# Nanobody mutants against a Variovorax response regulator

The target was a response regulator, or one domain of it, from an unclassified Variovorax: MNRATFVVEDIQVIRDELMPSMVELANARLVGFADNEADAVDWFHDHANVWDDAVIDLFYPHGTGLGVLAALVGRSFDQRAIVLTNYCTESMRARCSALGADAIFDKSTQLDGFFAYLRRTVR

Starting nanobody (both chains numbered sequentially): QVQLQESGGGLVQPGGSLRLSCSASGSTSSIDVAGWYRQALGKQRELVANINTAGGTKYIDSVKGRFTISRDNAKNMVYLQMNSLKPEDTAVYFCNAIDTRVQSEDNDGLYWGQGTQVTVSS

In silico complex, binder last:
Amino acid sequence: MNRATFVVEDIQVIRDELMPSMVELANARLVGFADNEADAVDWFHDHANVWDDAVIDLFYPHGTGLGVLAALVGRSFDQRAIVLTNYCTESMRARCSALGADAIFDKSTQLDGFFAYLRRTVR
Amino acid sequence: QVQLQESGGGLVQPGGSLRLSCSASGSTSSIDVAGWYRQALGKQRELVANINTAGGTKYIDSVKGRFTISRDNAKNMVYLQMNSLKPEDTAVYFCNAIDTRVQSEDNDGLYWGQGTQVTVSS
């Protein structure tokens, strides 16, 4: 069972490593990516019912993943907003939680947990 | 800076209704998500409902169908209509606002009101 997965990540080298790994290790079905907040928000607005998982980095040169999370308030119960980012402080975790993130993972220390979570087909 | 003031709390019988209001002032054009949290005596503060600028909402399961969050962006108001109230809904209710564009180490963009007491008792 392949969950439709959209990725928000501004760094191409990270996308090139992460996205194939999500397919191989978590059985994700990639439906697209965005490298900035504005394009991600537009995509989610235009594609409200065609995705199951959003994988969101928080830090971009322009915009933030927090704005993407804000746009995902009101998603269906079966849609997960998953933060995958570096250097996530307790303050940043509180902000992500307040914005309704379903899970938060650190890229450098929690990748195995991230893939395990992404593999789960039931919330 | 954003300042939030709640009103509309009170004592009500089970099955009754209350409408909470939250007035926002200050730099309010930057609020991306607003919401209501509650804290019962001896418990952790928990989300009740959130709403974004497009009207997207999220509710915890225990209030779905009974509570409705809404916002009036022009008036900088956020409301929580609470129907079919139960004793388990007794708590202090806090308005919350989130500005996702804040990038200061001194300000995390999360703003809280002082709270308003809701008591559901026969």
């Amino acid at each position: 069972m392949n969950r439709a997965t959209f990725v928000v990540e501004d760094i191409q080298v990270i996308r090139d490593e992460l996205m194939p790994s999500m397919v191989e290790l978590a059985n994700a079905r990639l439906v697209g990516f965005a490298d900035n907040e504005a394009d991600a928000v537009d995509w989610f607005h235009d594609h409200a019912n065609v995705w199951d998982d959003a994988v969101i980095d928080l830090f971009y040169p322009h915009g933030t993943g927090l704005g993407v999370l804000a746009a995902l308030v009101g998603r269906s119960f079966d849609q997960r907003a998953i933060v995958l980012t570096n250097y996530c402080t307790e303050s940043m975790r509180a902000r992500c939680s307040a914005l309704g993130a379903d899970a938060i993972f650190d890229k450098s220390t929690q990748l195995d947990g991230f893939f395990a979570y992404l593999r789960r087909t039931v919330r | 800076q954003v300042q939030l003031q709640e009103s509309g709390g009170g004592l009500v019988q089970p099955g009754g209704s209350l409408r909470l209001s939250c007035s926002a002032s200050g730099s309010t054009s930057s609020i991306d998500v607003a919401g209501w949290y509650r804290q019962a005596l001896g418990k952790q503060r928990e989300l009740v409902a959130n709403i974004n600028t497009a009207g997207g909402t999220k509710y915890i399961d225990s209030v779905k169908g009974r509570f409705t969050i809404s916002r009036d962006n022009a008036k900088n108001m956020v409301y929580l209509q609470m129907n079919s109230l139960k004793p388990e809904d007794t708590a202090v209710y806090f308005c919350n606002a989130i500005d996702t564009r804040v990038q200061s180490e001194d300000n995390d963009g999360l703003y809280w009101g002082q709270g308003t007491q809701v008591t559901v008792s026969s």

Binding was never measured; all structures and outcomes here are computed predictions.

## The CDR2 and CDR3 contacts

N50F/T100S/D108Y was predicted to be very harmful. In the starting template, N50 hydrogen-bonded to the backbone of target A98, T100 lay against target L66, G67 and L99, and the D108 backbone bonded to target R95. The mutant could not be placed reliably, leaving the cause unresolved.

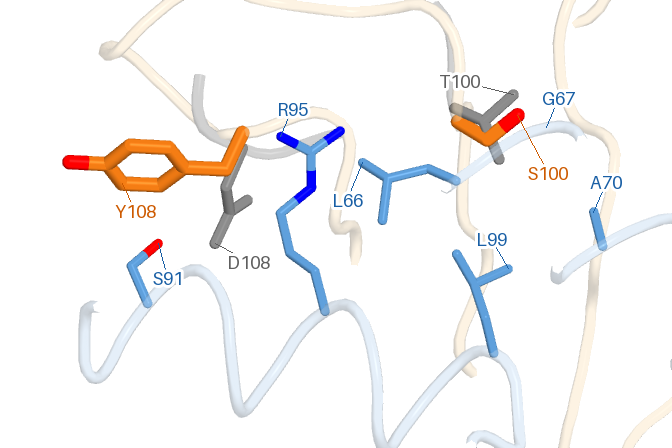
T100S and D108Y near target L66, R95 and L99, with old side chains gray, new ones orange and target residues blue. Only one of the repeated predictions is pictured each time, with dashes for its possible hydrogen bonds; the text counts only contacts that most of the models share.

T57M/T100L was predicted to be harmless, without clear benefit, and was not kept. Position 57 still only grazed target V73 and G74, while leucine retained target L66 and L99 but lost G67. Gains elsewhere, including a salt bridge from binder K58 to target D102, may have offset lost contacts with target R95.

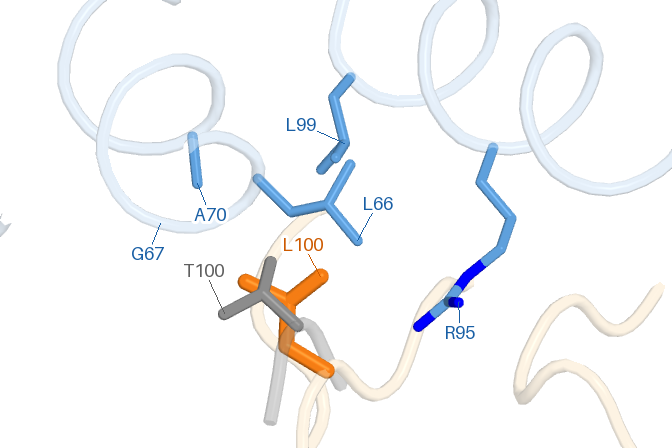
T100L beside target L66, G67 and L99.

The calculation strongly disfavored N52R/T57V. Binder N52 had rested on target V73 and hydrogen-bonded to the backbone of A70 and V73. No dependable complex emerged; perhaps arginine was too long for that close approach.

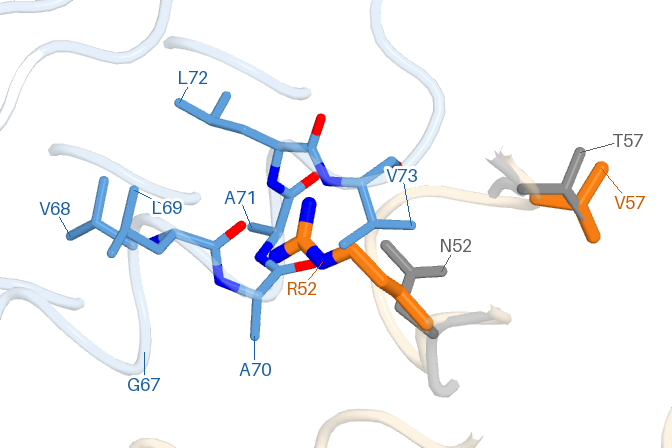
N52R and T57V, overlaid on the template's pose, near target A70 and V73.

N50L/K58R/D108N was predicted to bind more tightly and became the template. L50 traded the bond to target A98 for nonpolar contact with target L99. K58 had merely sat near the like-charged target R75, whereas R58 lay against V73 and R75, bonded to the R75 backbone and formed a salt bridge with target D102. Those contacts may have outweighed repulsion from target R75 and R123. N108 kept its backbone bond to target R95 and also leaned against it, so credit could not be assigned to one mutation.

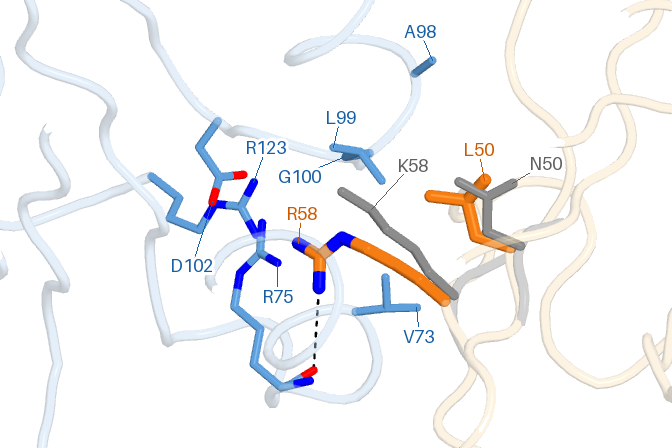
K58R and N50L among target V73, R75, L99 and D102.

N52I/T57I was a much poorer predicted binder, with no trustworthy placement. Isoleucine cannot supply the side-chain hydrogen bond that N52 probably made to the backbone of target A70, although the peripheral T57I may also have contributed.

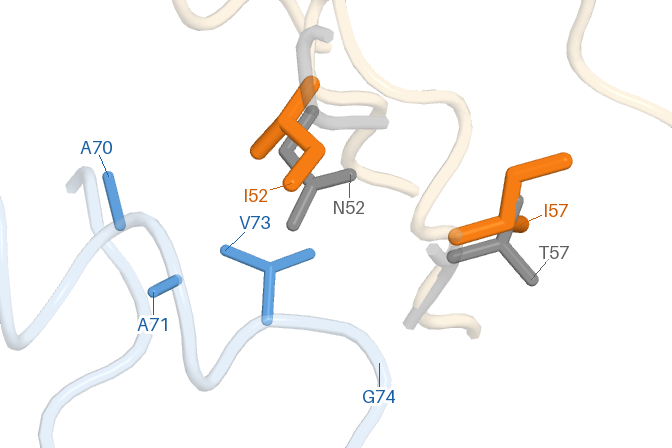
N52I and T57I near target A70, V73 and G74.

The calculation favored I98V/N107D, and both mutations were carried forward. The smaller valine still touched target A98 and L99, and position 107 had no lasting target contact before or after. Binder T100 regained target G67, while L50 lost target L99. These shifts did not clearly explain the gain.

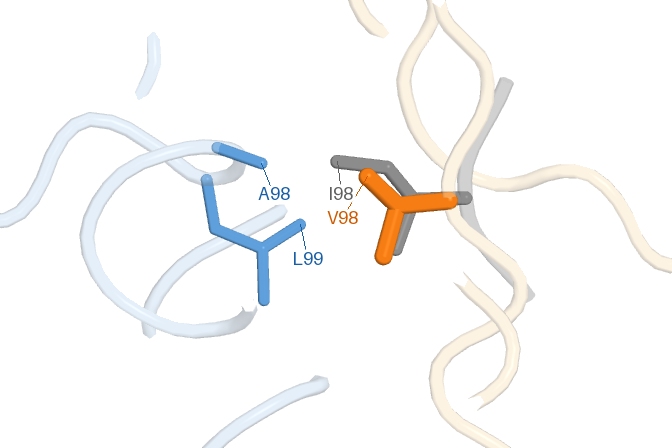
I98V against target A98 and L99.

## Around target V73 and G74

V33I/I51L/G56W was predicted to bind far more weakly. I33 met the same target residues as valine (A70, V73 and L99), L51 lost a faint contact with V73, and W56 settled on G74, which glycine had only skimmed. The contacts gave no obvious reason, though added bulk may have strained the fit.

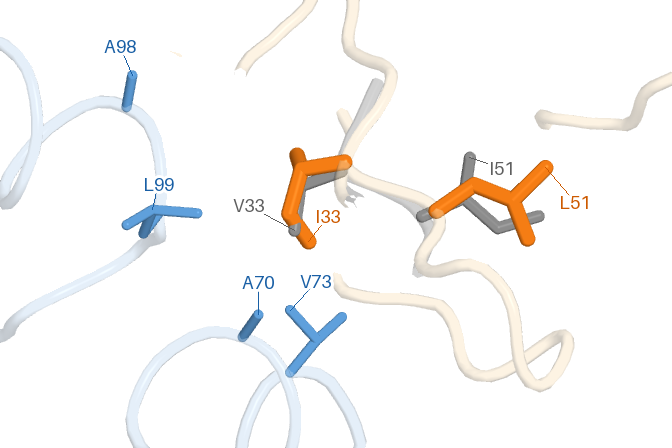
V33I and I51L near target A70, V73 and L99.

L50H/G56Y was also predicted to be very harmful. Where L50 had rested on target A98, histidine bonded to its backbone and touched target V73. Y56 lay on target G74, but binder R58 lost its V73 contact and its bond to the target R75 backbone, possibly a costly exchange.

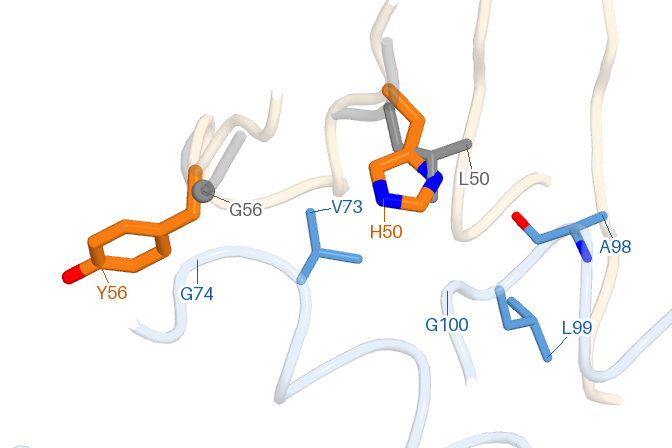
L50H and G56Y beside target V73, G74 and A98.

R58E/R101Y was a poorer predicted binder. E58 replaced repulsion from target R75 with a salt bridge and bonded to the target G74 backbone, but gave up the links to the R75 backbone and target D102. Y101 lost arginine's salt bridge with target E37. Matching the charge of R75 apparently did not repay the combined losses.

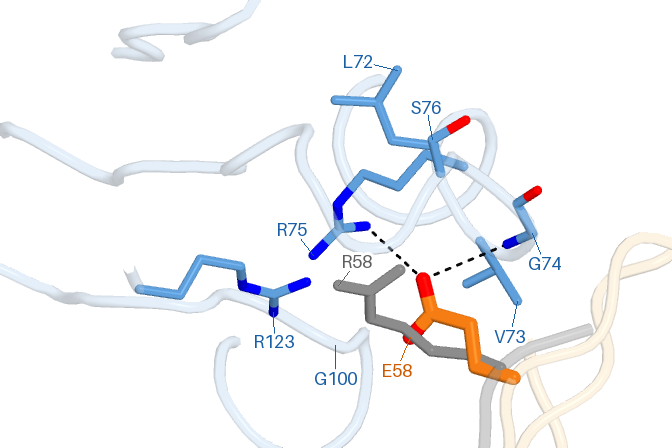
R58E near target V73, G74 and R75.

L50F/N52F/R58N was heavily disfavored by the calculation and yielded no credible complex. It replaced the side chains facing target A98, A70 and R75 at once, and the aromatic rings may have been too large for this close-fitting surface.

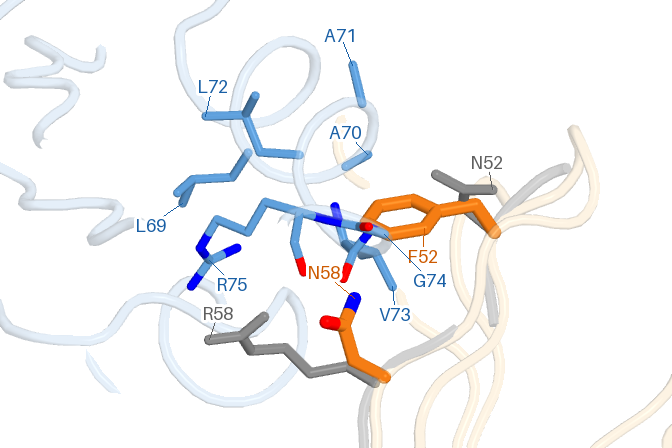
R58N and N52F, overlaid on the template's pose, near target A70, V73 and R75.

L50G/G56N was predicted to bind more weakly. Glycine lost leucine's contact with target A98, and N56 only brushed target A71, V73 and G74. Binder R58 also let go of target R75, suggesting that its hold depended on nearby CDR2 residues.

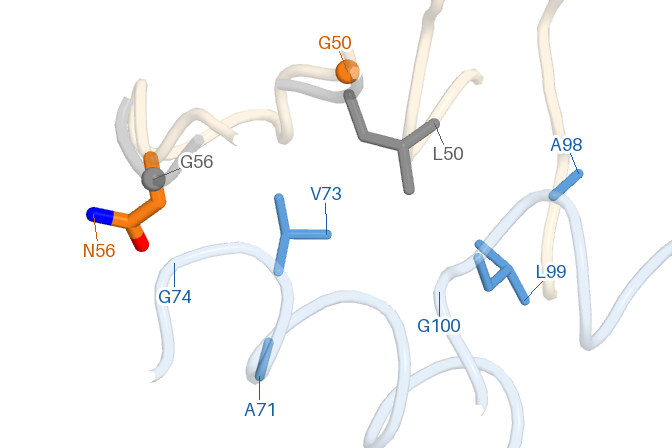
L50G and G56N near target V73, G74 and A98.

## Target R95 and the neighboring nonpolar patch

I51V/D99N was predicted to be helpful and became the template. V51 remained marginal to target V73, and N99 kept aspartate's backbone bond to target R95. The contacts did not account for the improvement; a smaller side chain or the removed charge may have suited the nanobody's own conformation.

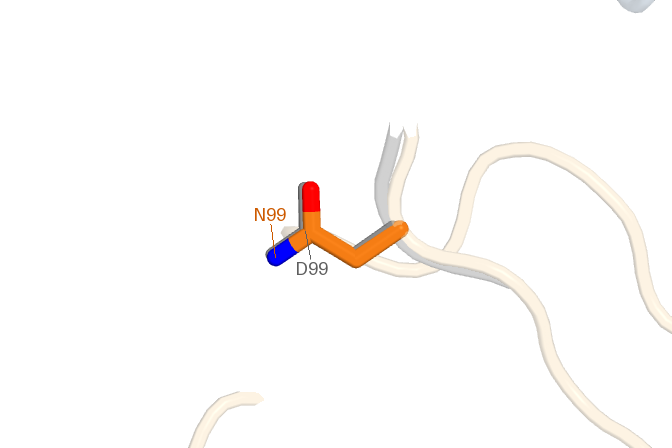
D99N, with no target residue close enough to be drawn.

V33Y/R101L was a far poorer predicted binder. Tyrosine kept target L99 and reached A98 but left A70 and V73, while binder L50 and V98 both lost A98, as though crowded out. L101 also forfeited the salt bridge with target E37, so either mutation could have been responsible.

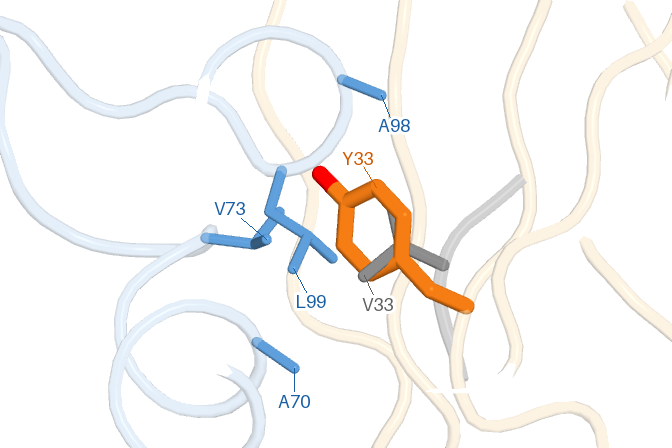
V33Y among target A70, V73, A98 and L99.

The calculation disfavored L50H/V102L. Histidine again exchanged nonpolar contact with target A98 for a bond to its backbone. L102 lost valine's backbone bond to target R95 and lay against target F59 and T64. CDR3 seemed to rearrange, gaining hydrogen bonds to R95 and T64 but losing the salt bridge from binder R101 to target E37.

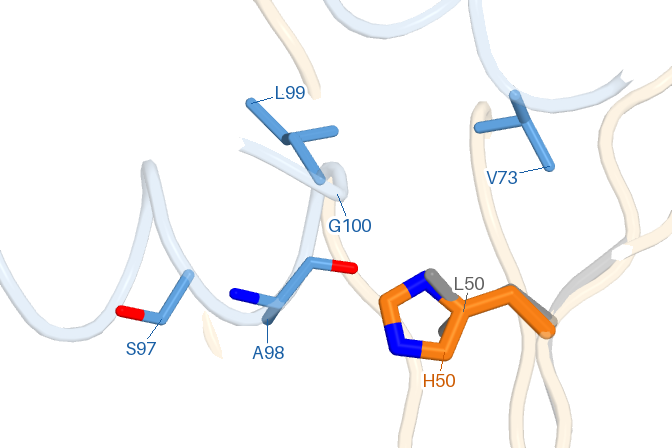
L50H beside target V73, A98 and L99.

V33E/N52P was predicted to be severely harmful, and its position on the target was uncertain. Glutamate brought charge to where V33 had met the nonpolar target A70, V73 and L99, while proline removed the amide of N52 and constrained the loop. Either could plausibly have disrupted the fit.

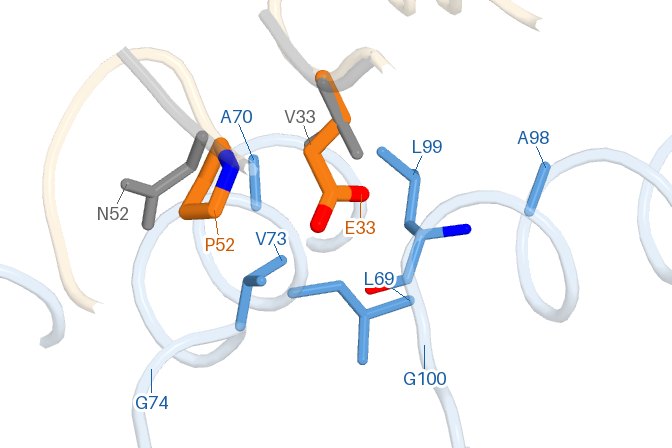
V33E and N52P, overlaid on the template's pose, near target A70, V73 and L99.

## The target's R75 loop and adjoining helices

R58G/V98L/N108D was predicted to bind much more weakly. Glycine lost all of arginine's contact with target R75 and scarcely reached V73. L98 moved from target A98 toward R95 while keeping L99. D108 retained its backbone bond to target R95, but binder N99 lost its own. Removing the arginine was a plausible cause, though not an isolated one.

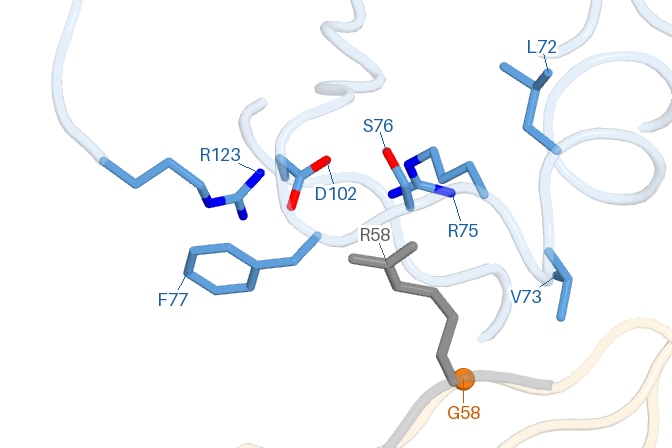
R58G near target V73, R75 and D102.

The calculation strongly disfavored N52Y/G56T, which could not be positioned with confidence. Tyrosine may have been unable to reproduce the snug fit of N52 at target A70 and V73, and threonine added a branched side chain near target G74.

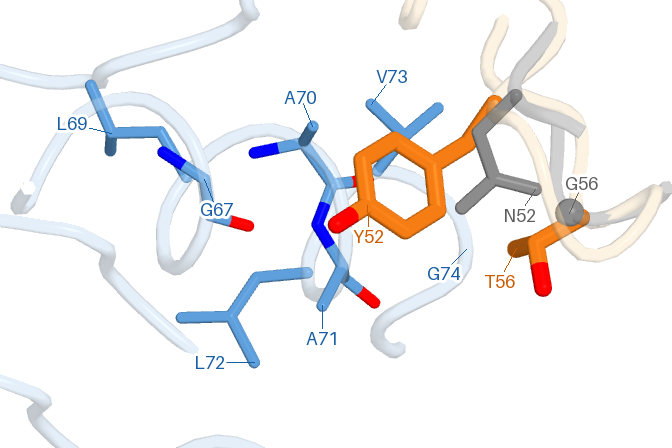
N52Y and G56T, overlaid on the template's pose, near target A70, V73 and G74.

## What the target wants from a binder

The best design carried N50L/I51V/K58R/I98V/D99N/N107D/D108N. It was a far better predicted binder than the start, with a confidently modelled interface.

Final sequence: QVQLQESGGGLVQPGGSLRLSCSASGSTSSIDVAGWYRQALGKQRELVALVNTAGGTRYIDSVKGRFTISRDNAKNMVYLQMNSLKPEDTAVYFCNAVNTRVQSEDDNGLYWGQGTQVTVSS

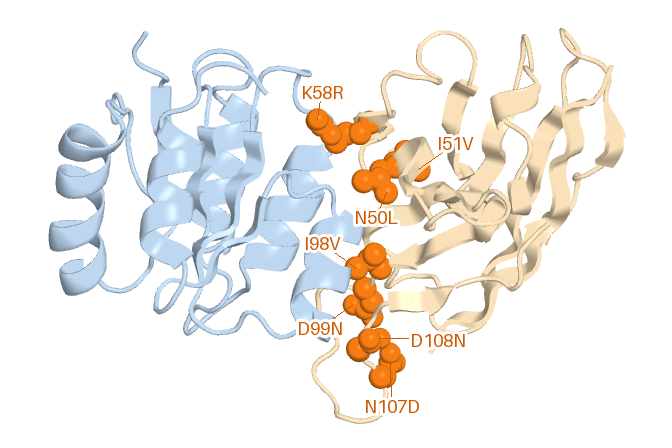
The final complex, with the target pale blue, the binder pale orange and side chains that differ from the start as orange spheres.

The predictions favor modestly sized, uncharged side chains over the target's L66, A70, V73, A98 and L99, supplied here by binder V33, L50, V98 and T100, with L110 on target A94. They also favor polar contacts around that patch: binder N52 to the target A70 backbone, R58 to the target R75 backbone, and R101 to target E37. Target R95 was held by the backbone of binder N99, V102 and N108, so loop shape probably matters more there than a complementary charge.

The predictions argue most consistently against replacing binder N52, since no such mutant gave a reliable complex. Mutants that replaced G56, R58 or R101, put bulk or charge at 33, or put a ring or glycine at 50 also fared worse. Every mutant combined mutations, so these preferences remain inferences about individual positions.